User: A phenylalanine on a loop, right after a cysteine, stands out in a mostly helical site on my target, a contact-dependent growth inhibition system immunity protein from Priestia. What does this site want from an antibody Fv?

Target: MSNQEMKLLRKQFKILNSFLGGIFHQDIESPESTWEEFIDEAIKDDMLILIQEIERFLETELSYQEKEEFIEENCFIYFPAINITPLKWLKQVQDELKRAVDLG

Starting Fv: VH: EVQLVQSGAEVKKPGSSVKVSCKASGGTFRRLTFSWVRQAPGQGLEWMGVIFLFNDYIDYAQKFQGRVTITADESTSTAYMELSSLRSEDTAVYYCARIDHKGGRNSIYYWGQGTLVTVSS VL: NFMLTQPHSVSESPGKTVTISCTRSSGSIGRSYVQWYQQRPGSAPTTVIYRNNERPSGVPDRFSGSIDSSSNSASLTISGLKTEDEADYYCQSYRRITLRHVFGGGTKLTVL

Here is the predicted structure of the unmutated complex.
């Protein structure tokens, strides 16, 4: 996608963009340990906001490839190294958020 | 070590705009995140907004939404804060500050020296 | 959104211990890190505590931070109080997923 299209998507999905780049920053030790720390510290209201934004993103009229590119370009995770595609990873994140909200 | 040097003091008339610069040295500029904080005379610290350069993330405090614009220029390693439609209550020292994202944490660790903006009627 | 409330001023004698409170209005104080900044007159703020209770290099160990979940508050404690500790102190926290910062109103520490 173009640089202009990416900038528009970053604004449209501002909370998701903040989650990807702000939590999975260049200085993380690993995606797994970063996720474990995030979910342990997360508050319910923030999890609900993020679940809703992920759902909006998954339902948006972007191609599979465009969704993968957005996730990959906005965080420091190297997905081949953790043997999962960006989109499958994000769906797992949403499922874990939903489970955490239900348990609390 | 990252160092932050801000532009000099300014005197402005009501209704005008001001653009304060914050030059960063050290580190990789696109990996930095900047917060802008102001302090009116005799008052406390007031958060204005944040920019994370890596993914073009920008957010503003609701009070300043519509009047503040935070930008950056990678070629000069400089972040900017522009405040428009200035009023006398905008007289303050304006700080840029670097956010430390280590371990996914959101801590202000380094502060610029401050820029006094005086809005006189 | 939440607020952080600090006492307007505190005072204590040299050599004594002072504690400055920072109470969060909504959401748990323990779910986001709290920072503390010292600001001497005419100077930019400097960080004295980050991540609830950690000190940057160069900050004396007589500065300590703590969290109290029961009162939903953070505290800055300064022991062995020195006249050079006379300053304004601000607590700060954030909303994790938006990077939005919230500062307390500040506390003026007077050393008499």
């Amino acid at each position: 996608m173009s640089n202009q299209e990416m900038k528009l998507l970053r604004k449209q999905f501002k909370i998701l963009n903040s989650f990807l780049g702000g939590i999975f920053h260049q200085d993380i030790e690993s995606p797994e340990s970063t996720w474990e720390e995030f979910i342990d510290e997360a508050i319910k209201d923030d999890m609900l906001i993020l679940i809703q934004e992920i759902e909006r993103f998954l339902e948006t009229e972007l191609s599979y490839q465009e969704k993968e590119e957005f996730i990959e370009e906005n965080c420091f995770i190297y997905f081949p190294a953790i043997n999962i595609t960006p989109l499958k990873w994000l769906k797992q994140v949403q499922d874990e958020l939903k489970r955490a909200v239900d348990l609390g | 070590e990252v160092q932050l040097v801000q532009s000099g003091a300014e005197v402005k008339k009501p209704g005008s705009s001001v653009k304060v610069s914050c030059k960063a040295s050290g580190g990789t500029f696109r990996r930095l995140t900047f917060s802008w904080v102001r302090q009116a005379p005799g008052q406390g610290l007031e958060w204005m907004g944040v920019i994370f350069l890596f993914n073009d993330y920008i957010d503003y405090a609701q009070k300043f939404q519509g009047r503040v614009t935070i930008t950056a220029d990678e070629s000069t390693s400089t972040a900017y804060m522009e405040l428009s439609s200035l009023r006398s209550e905008d007289t303050a020292v304006y700080y840029c500050a670097r956010i430390d994202h280590k371990g996914g944490r959101n801590s202000i660790y380094y502060w610029g020296q401050g820029t006094l903006v005086t809005v006189s009627s | 959104n939440f607020m952080l409330t600090q006492p307007h001023s505190v005072s204590e004698s040299p050599g004594k211990t002072v504690t400055i409170s920072c109470t969060r209005s909504s959401g748990s104080i323990g779910r986001s890190y709290v920072q503390w900044y010292q600001q001497r007159p005419g100077s930019a703020p400097t960080t004295v505590i980050y991540r609830n209770n950690e000190r940057p290099s160069g900050v004396p160990d007589r500065f300590s931070g703590s969290i109290d979940s029961s009162s939903n508050s953070a505290s800055l404690t300064i022991s062995g109080l020195k006249t050079e500790d006379e300053a304004d102190y601000y607590c700060q926290s954030y909303r994790r997923i938006t990077l939005r910062h919230v500062f307390g109103g500040g506390t003026k520490l007077t050393v008499l």

Advisor: That residue is target F76, which meets the antibody's heavy chain (HC), while the light chain (LC) sits against helices bearing hydrophobic and acidic residues. All structures and binding effects here are inferred by computation, not observed. Numbering is sequential along each chain rather than by an antibody scheme, and each mutant is compared with the parent, the best design so far.

User: HC F52, in CDR-H2, rests against target G21. What does HC F52L do?

Advisor: It is predicted to boost binding, and this mutant becomes the parent. Leucine still rests on target G21, so the contacts don't explain the gain. Possibly it fits against the glycine's backbone more easily than a rigid ring does.

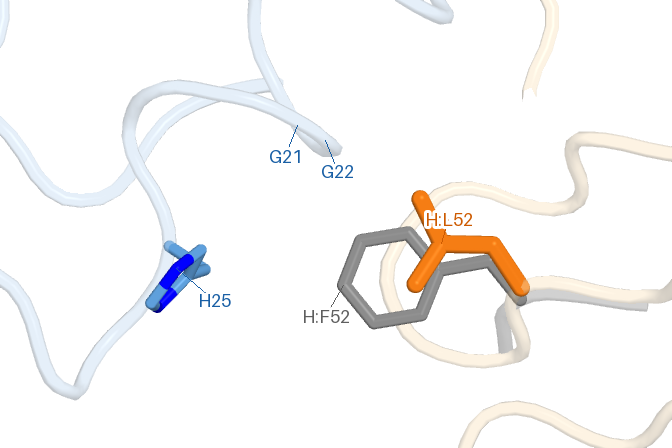
HC F52L is shown near target G21, G22 and H25, with the old side chain gray, the new one orange and target residues blue. Each close-up shows one of several predicted models, with close polar atoms joined by dashes; the text goes by what most predictions agree on, which may be fewer bonds.

User: LC I97, in CDR-L3, touches target F38, D46 and I49, and its backbone hydrogen-bonds to target S18. What about LC I97R?

Advisor: Predicted affinity falls sharply, so isoleucine stays. No reliable pose emerges from which to read new contacts. A long, charged side chain probably fits poorly in this largely hydrophobic pocket, even with target D46 nearby.

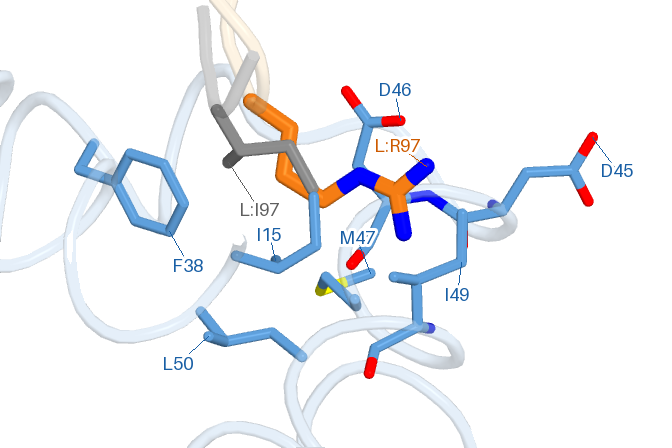
LC I97R is laid onto the parent's pose, among target residues including F38, D46 and I49.

User: HC F54 lies against target N74, C75 and F76. How does HC F54I fare?

Advisor: It is computed to be strongly unfavorable and is dropped. Isoleucine reaches only target F76. HC N55 also loses touch with target N74, and LC R31 loses a hydrogen bond to the backbone of target E41. The broad ring likely covers this stretch in a way a shorter, branched side chain cannot.

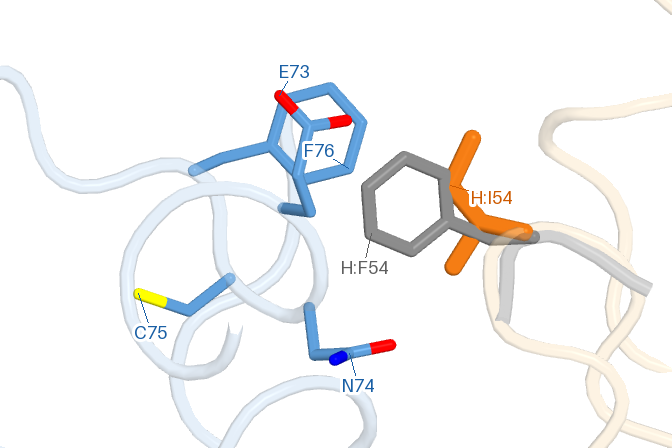
HC F54I appears beside target E73, N74, C75 and F76.

User: In CDR-L1, LC R31 hydrogen-bonds to the backbone of target D40 and E41 and leans on target E41, A42 and I43. What happens with LC R31N?

Advisor: Predicted affinity is about the same, and the parent stands. Asparagine keeps only the bond to the target E41 backbone. Elsewhere, HC R31 gains a backbone hydrogen bond to target Q26 and LC I97 reaches target L50, while LC R96 leaves target I23. These shifts may offset one another, or the arginine's extra contacts may contribute little.

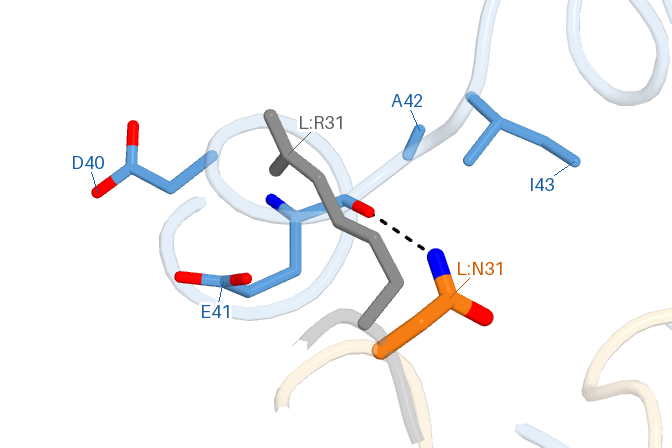
LC R31N is drawn with target D40, E41, A42 and I43.

User: LC R96 forms a salt bridge with target E41 and touches target I23 and F38. And LC R96Y?

Advisor: That mutation is predicted to diminish binding, so arginine stays. Tyrosine contacts all three target residues but cannot form the salt bridge, which suggests that charge matters here beyond simply filling the space.

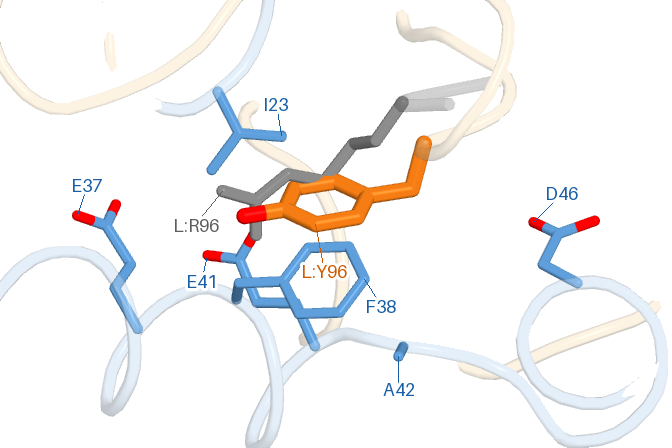
LC R96Y is shown among target residues including I23, F38 and E41.

User: LC L99 only grazes target S18. What comes of LC L99R?

Advisor: It is predicted to be harmful and is not kept. Arginine does reach target G22, but an added contact need not be a gain. This part of CDR-L3 may accommodate bulk or further positive charge poorly.

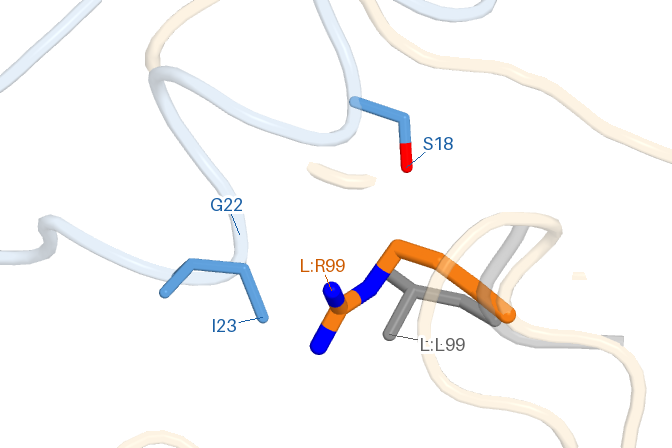
LC L99R appears with target S18, G22 and I23.

User: Back at LC I97, against target F38, D46 and I49, what does LC I97L do?

Advisor: Predicted affinity rises, and leucine joins the parent. It keeps the backbone bond to target S18 and the contact with D46, and trades target F38 and I49 for I15, F19 and L50. LC Y33 gains a hydrogen bond to target E37, while LC R31 loses its bond to the target E41 backbone. Branching one carbon farther out probably seats the same hydrophobic volume better between the helices.

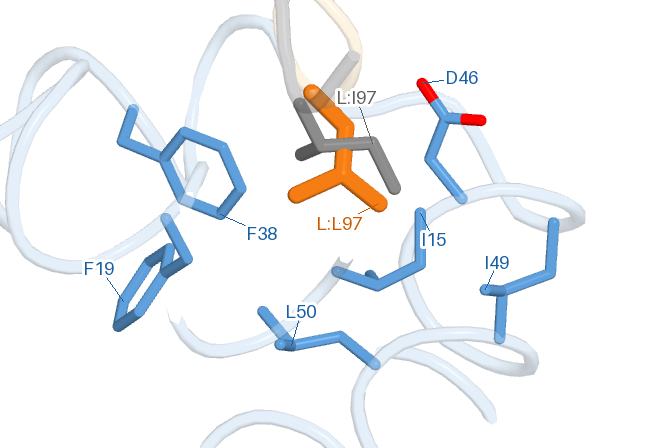
LC I97L is shown with target I15, F19, F38, D46, I49 and L50.

User: In this parent, LC L99 has no lasting contact with the target. How about LC L99G?

Advisor: It is computed to be favorable and is carried forward. Glycine makes no stable contact either, but LC L97 picks up target I49. Meanwhile LC R96 loses target I23, and HC D100 comes near the similarly charged target D27. The benefit looks indirect: removing the side chain may relieve crowding or free the loop's backbone, which would also fit the result with arginine.

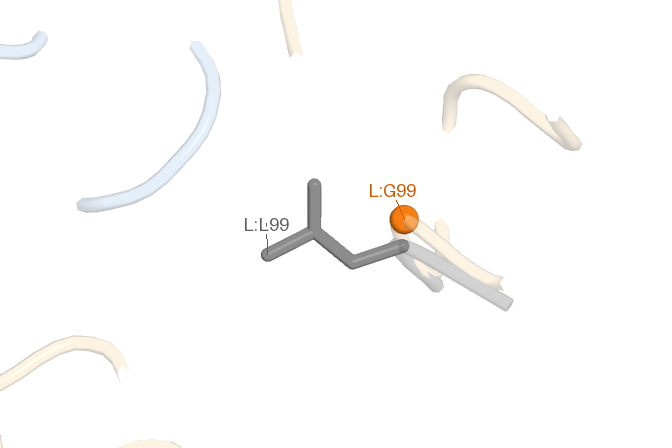
LC L99G is shown with no target residue close enough to draw.

User: HC G103, in CDR-H3, just brushes target E37. What does HC G103R give?

Advisor: Predicted binding hardly changes, so the parent keeps glycine. Arginine finds no stable partner, despite the possible attraction to target E37. HC D100 moves away from target D27 and HC R105 loses touch with target I23, effects that may cancel.

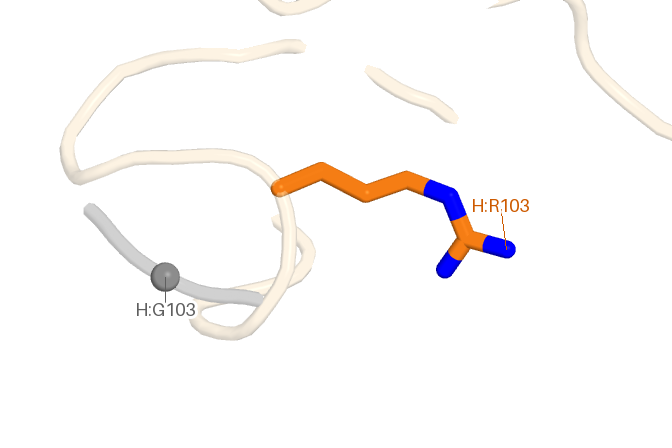
HC G103R is shown with the parent laid onto the mutant's pose and no target residue near enough to draw.

User: LC S28, in CDR-L1, has no consistent partner on the target. What about LC S28D?

Advisor: It is predicted to be harmless but no help, and serine stays. Aspartate also stays clear of the target, which probably explains why its charge matters little. The contact between HC R105 and target I23 disappears without evident cost.

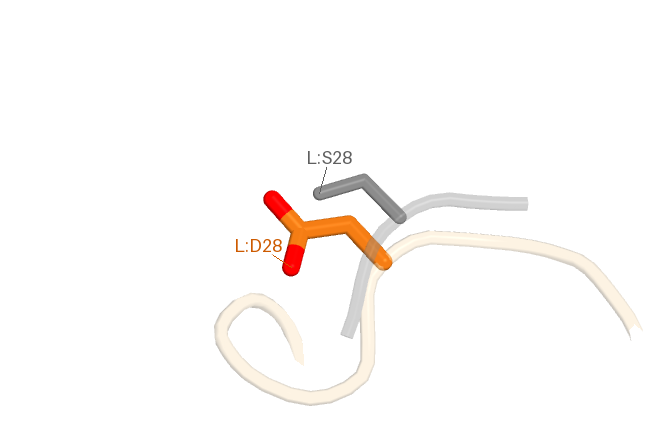
LC S28D appears with no target residue in drawing range.

User: HC Y57 lies along target K14 and S18. How does HC Y57F compare?

Advisor: Predicted affinity falls, so tyrosine remains. Phenylalanine touches the same two residues. Elsewhere, LC R31 bonds to the backbone of target A42, and LC R96 replaces HC R105 against target I23. These contacts don't explain the loss, though the hydroxyl may suit the polar surroundings of a lysine and a serine.

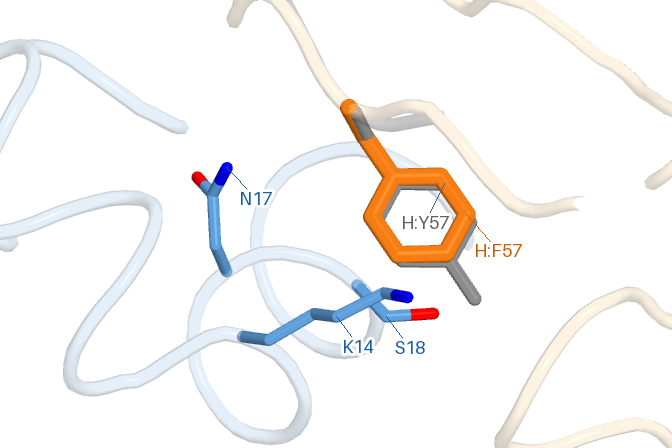
HC Y57F is drawn beside target K14, N17 and S18.

User: LC Y33 hydrogen-bonds to target E37. What follows from LC Y33R?

Advisor: The mutation is computed to be neutral and is not adopted. Arginine lies against target E37 and forms a salt bridge with it, and target I23 again passes from HC R105 to LC R96. The cost of stripping water from two charges may leave the bridge worth no more than the hydrogen bond.

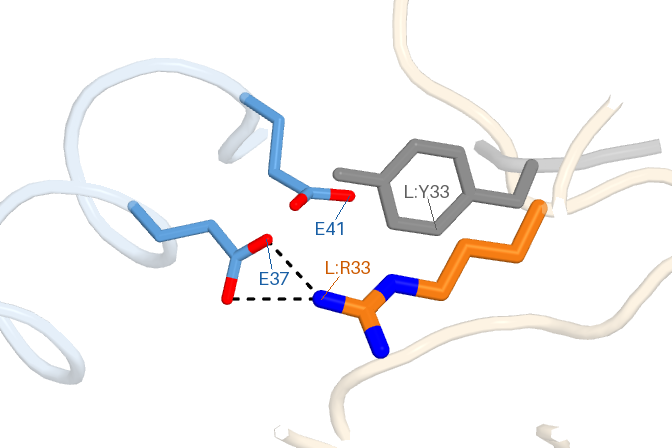
LC Y33R is shown with target E37 and E41.

User: LC H101, in CDR-L3, makes no persistent contact with the target. And LC H101T?

Advisor: It is predicted to be helpful, and this mutant becomes the parent. Threonine has no stable target contact either, and HC R105 loses target I23, so the contacts offer no explanation. A small, beta-branched residue might better support the base of the loop.

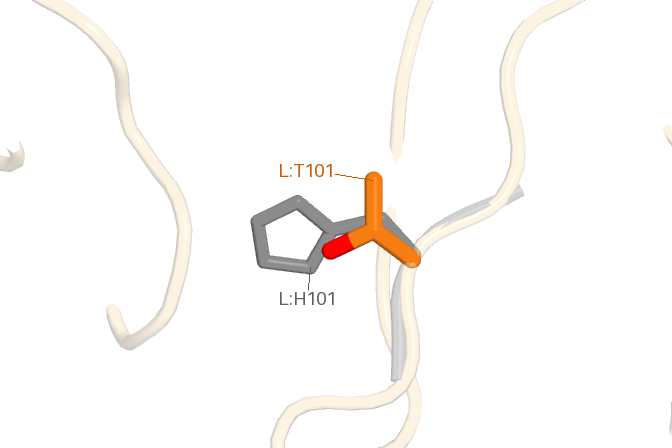
LC H101T is shown without target residues, none being close enough to draw.

User: LC L97 sits among target I15, F19, D46 and L50, with its backbone bonded to target S18. What does LC L97Y do?

Advisor: It is predicted to diminish binding greatly, so leucine stays. Tyrosine touches only target F38 and D46, and the backbone bond is gone. HC R31 also loses its backbone bond to target Q26 and its contact with F76, and HC L52 leaves target G21, although HC H101 gains target D27. The ring is probably too large for the pocket and shifts the whole Fv.

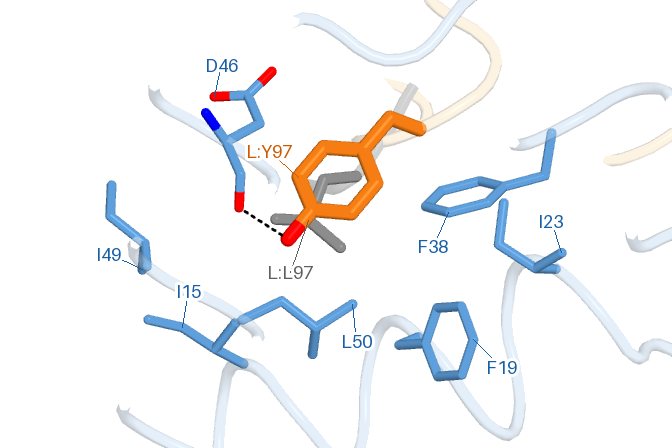
LC L97Y appears among target residues including I15, F19, F38, D46 and L50.

User: HC R31, in CDR-H1, touches target Q26 and F76, and its backbone hydrogen-bonds to that glutamine. How does HC R31L fare?

Advisor: Predicted affinity holds roughly steady, and the parent is unchanged. Leucine no longer rests against target Q26 but keeps the backbone bond and the contact with target F76. Neither needs a positive charge, which likely explains the tolerance.

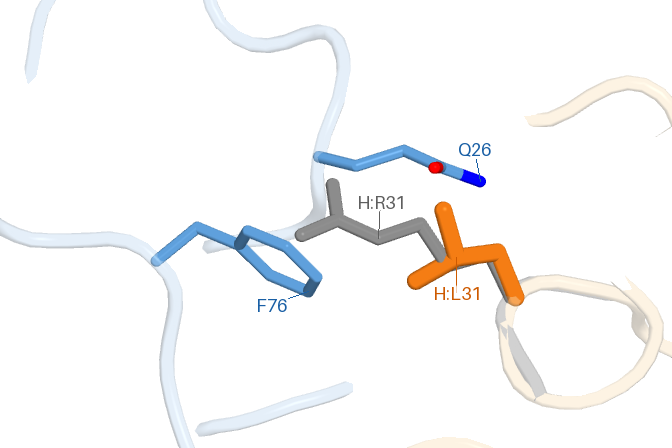
HC R31L is drawn with target Q26 and F76.

User: LC T98 makes only glancing contact with target I15 and S18. What about LC T98Y?

Advisor: It is computed to be unfavorable, and threonine stays. Tyrosine settles against target I15, LC R31 reaches target D40, and LC S32 and LC R96 add contacts with target E41. However, HC R31 loses target F76, and LC Y33 loses its bond to target E37. The bulkier side chain may nudge the interface into a poorer overall fit.

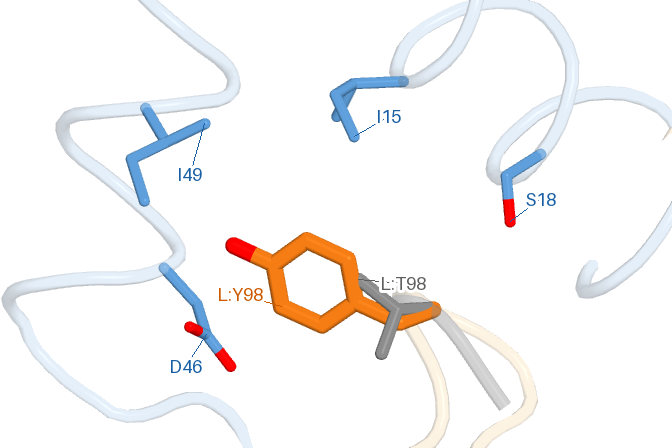
LC T98Y is shown with target I15, S18, D46 and I49.

User: Which design comes out best overall?

Advisor: It is the one carrying HC F52L, LC I97L, LC L99G and LC H101T. Its predicted binding is far better than that of the starting Fv, and its interface is modelled with confidence.

Final Fv: VH: EVQLVQSGAEVKKPGSSVKVSCKASGGTFRRLTFSWVRQAPGQGLEWMGVILLFNDYIDYAQKFQGRVTITADESTSTAYMELSSLRSEDTAVYYCARIDHKGGRNSIYYWGQGTLVTVSS VL: NFMLTQPHSVSESPGKTVTISCTRSSGSIGRSYVQWYQQRPGSAPTTVIYRNNERPSGVPDRFSGSIDSSSNSASLTISGLKTEDEADYYCQSYRRLTGRTVFGGGTKLTVL

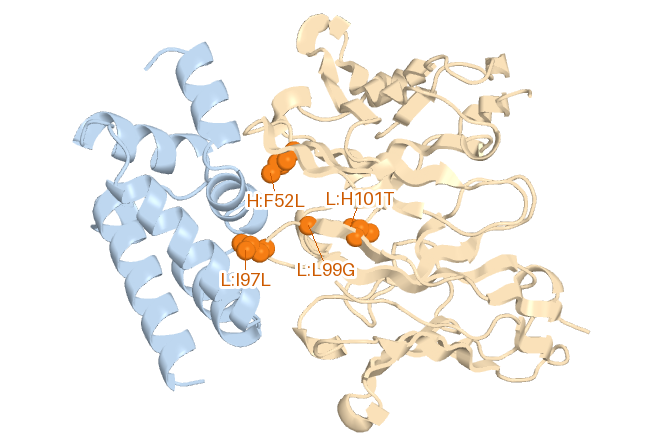
The final complex is shown with the target pale blue, the binder pale orange and side chains that differ from the start as orange spheres.

User: So what does this target want from a binder?

Advisor: The predictions favor two hydrophobic anchors of the right shape. LC position 97 prefers a medium aliphatic side chain, leucine over isoleucine, in the pocket lined by target I15, F19 and L50. HC position 54 prefers phenylalanine's ring across target N74, C75 and F76.

Around these, they favor arginine at LC 96 to pair with target E41, tyrosine at HC 57 along target K14 and S18, and leucine at HC 52 over target G21. Small residues are preferred at LC 99 and LC 101, probably for the loop's sake. The modelled interface also holds hydrogen bonds from HC N55 to target N17, and salt bridges from HC D56, HC D59 and LC R95 to target R10, K14 and D46 respectively, though no mutant tests them.

The predictions argue against arginine or tyrosine at LC 97, added bulk at LC 98 or LC 99, and removing the HC 54 ring, the HC 57 hydroxyl or the LC 96 charge. New charges at HC 103, LC 28 and LC 33 bring no predicted gain, so close fit at the anchors appears to matter more than extra charge around them.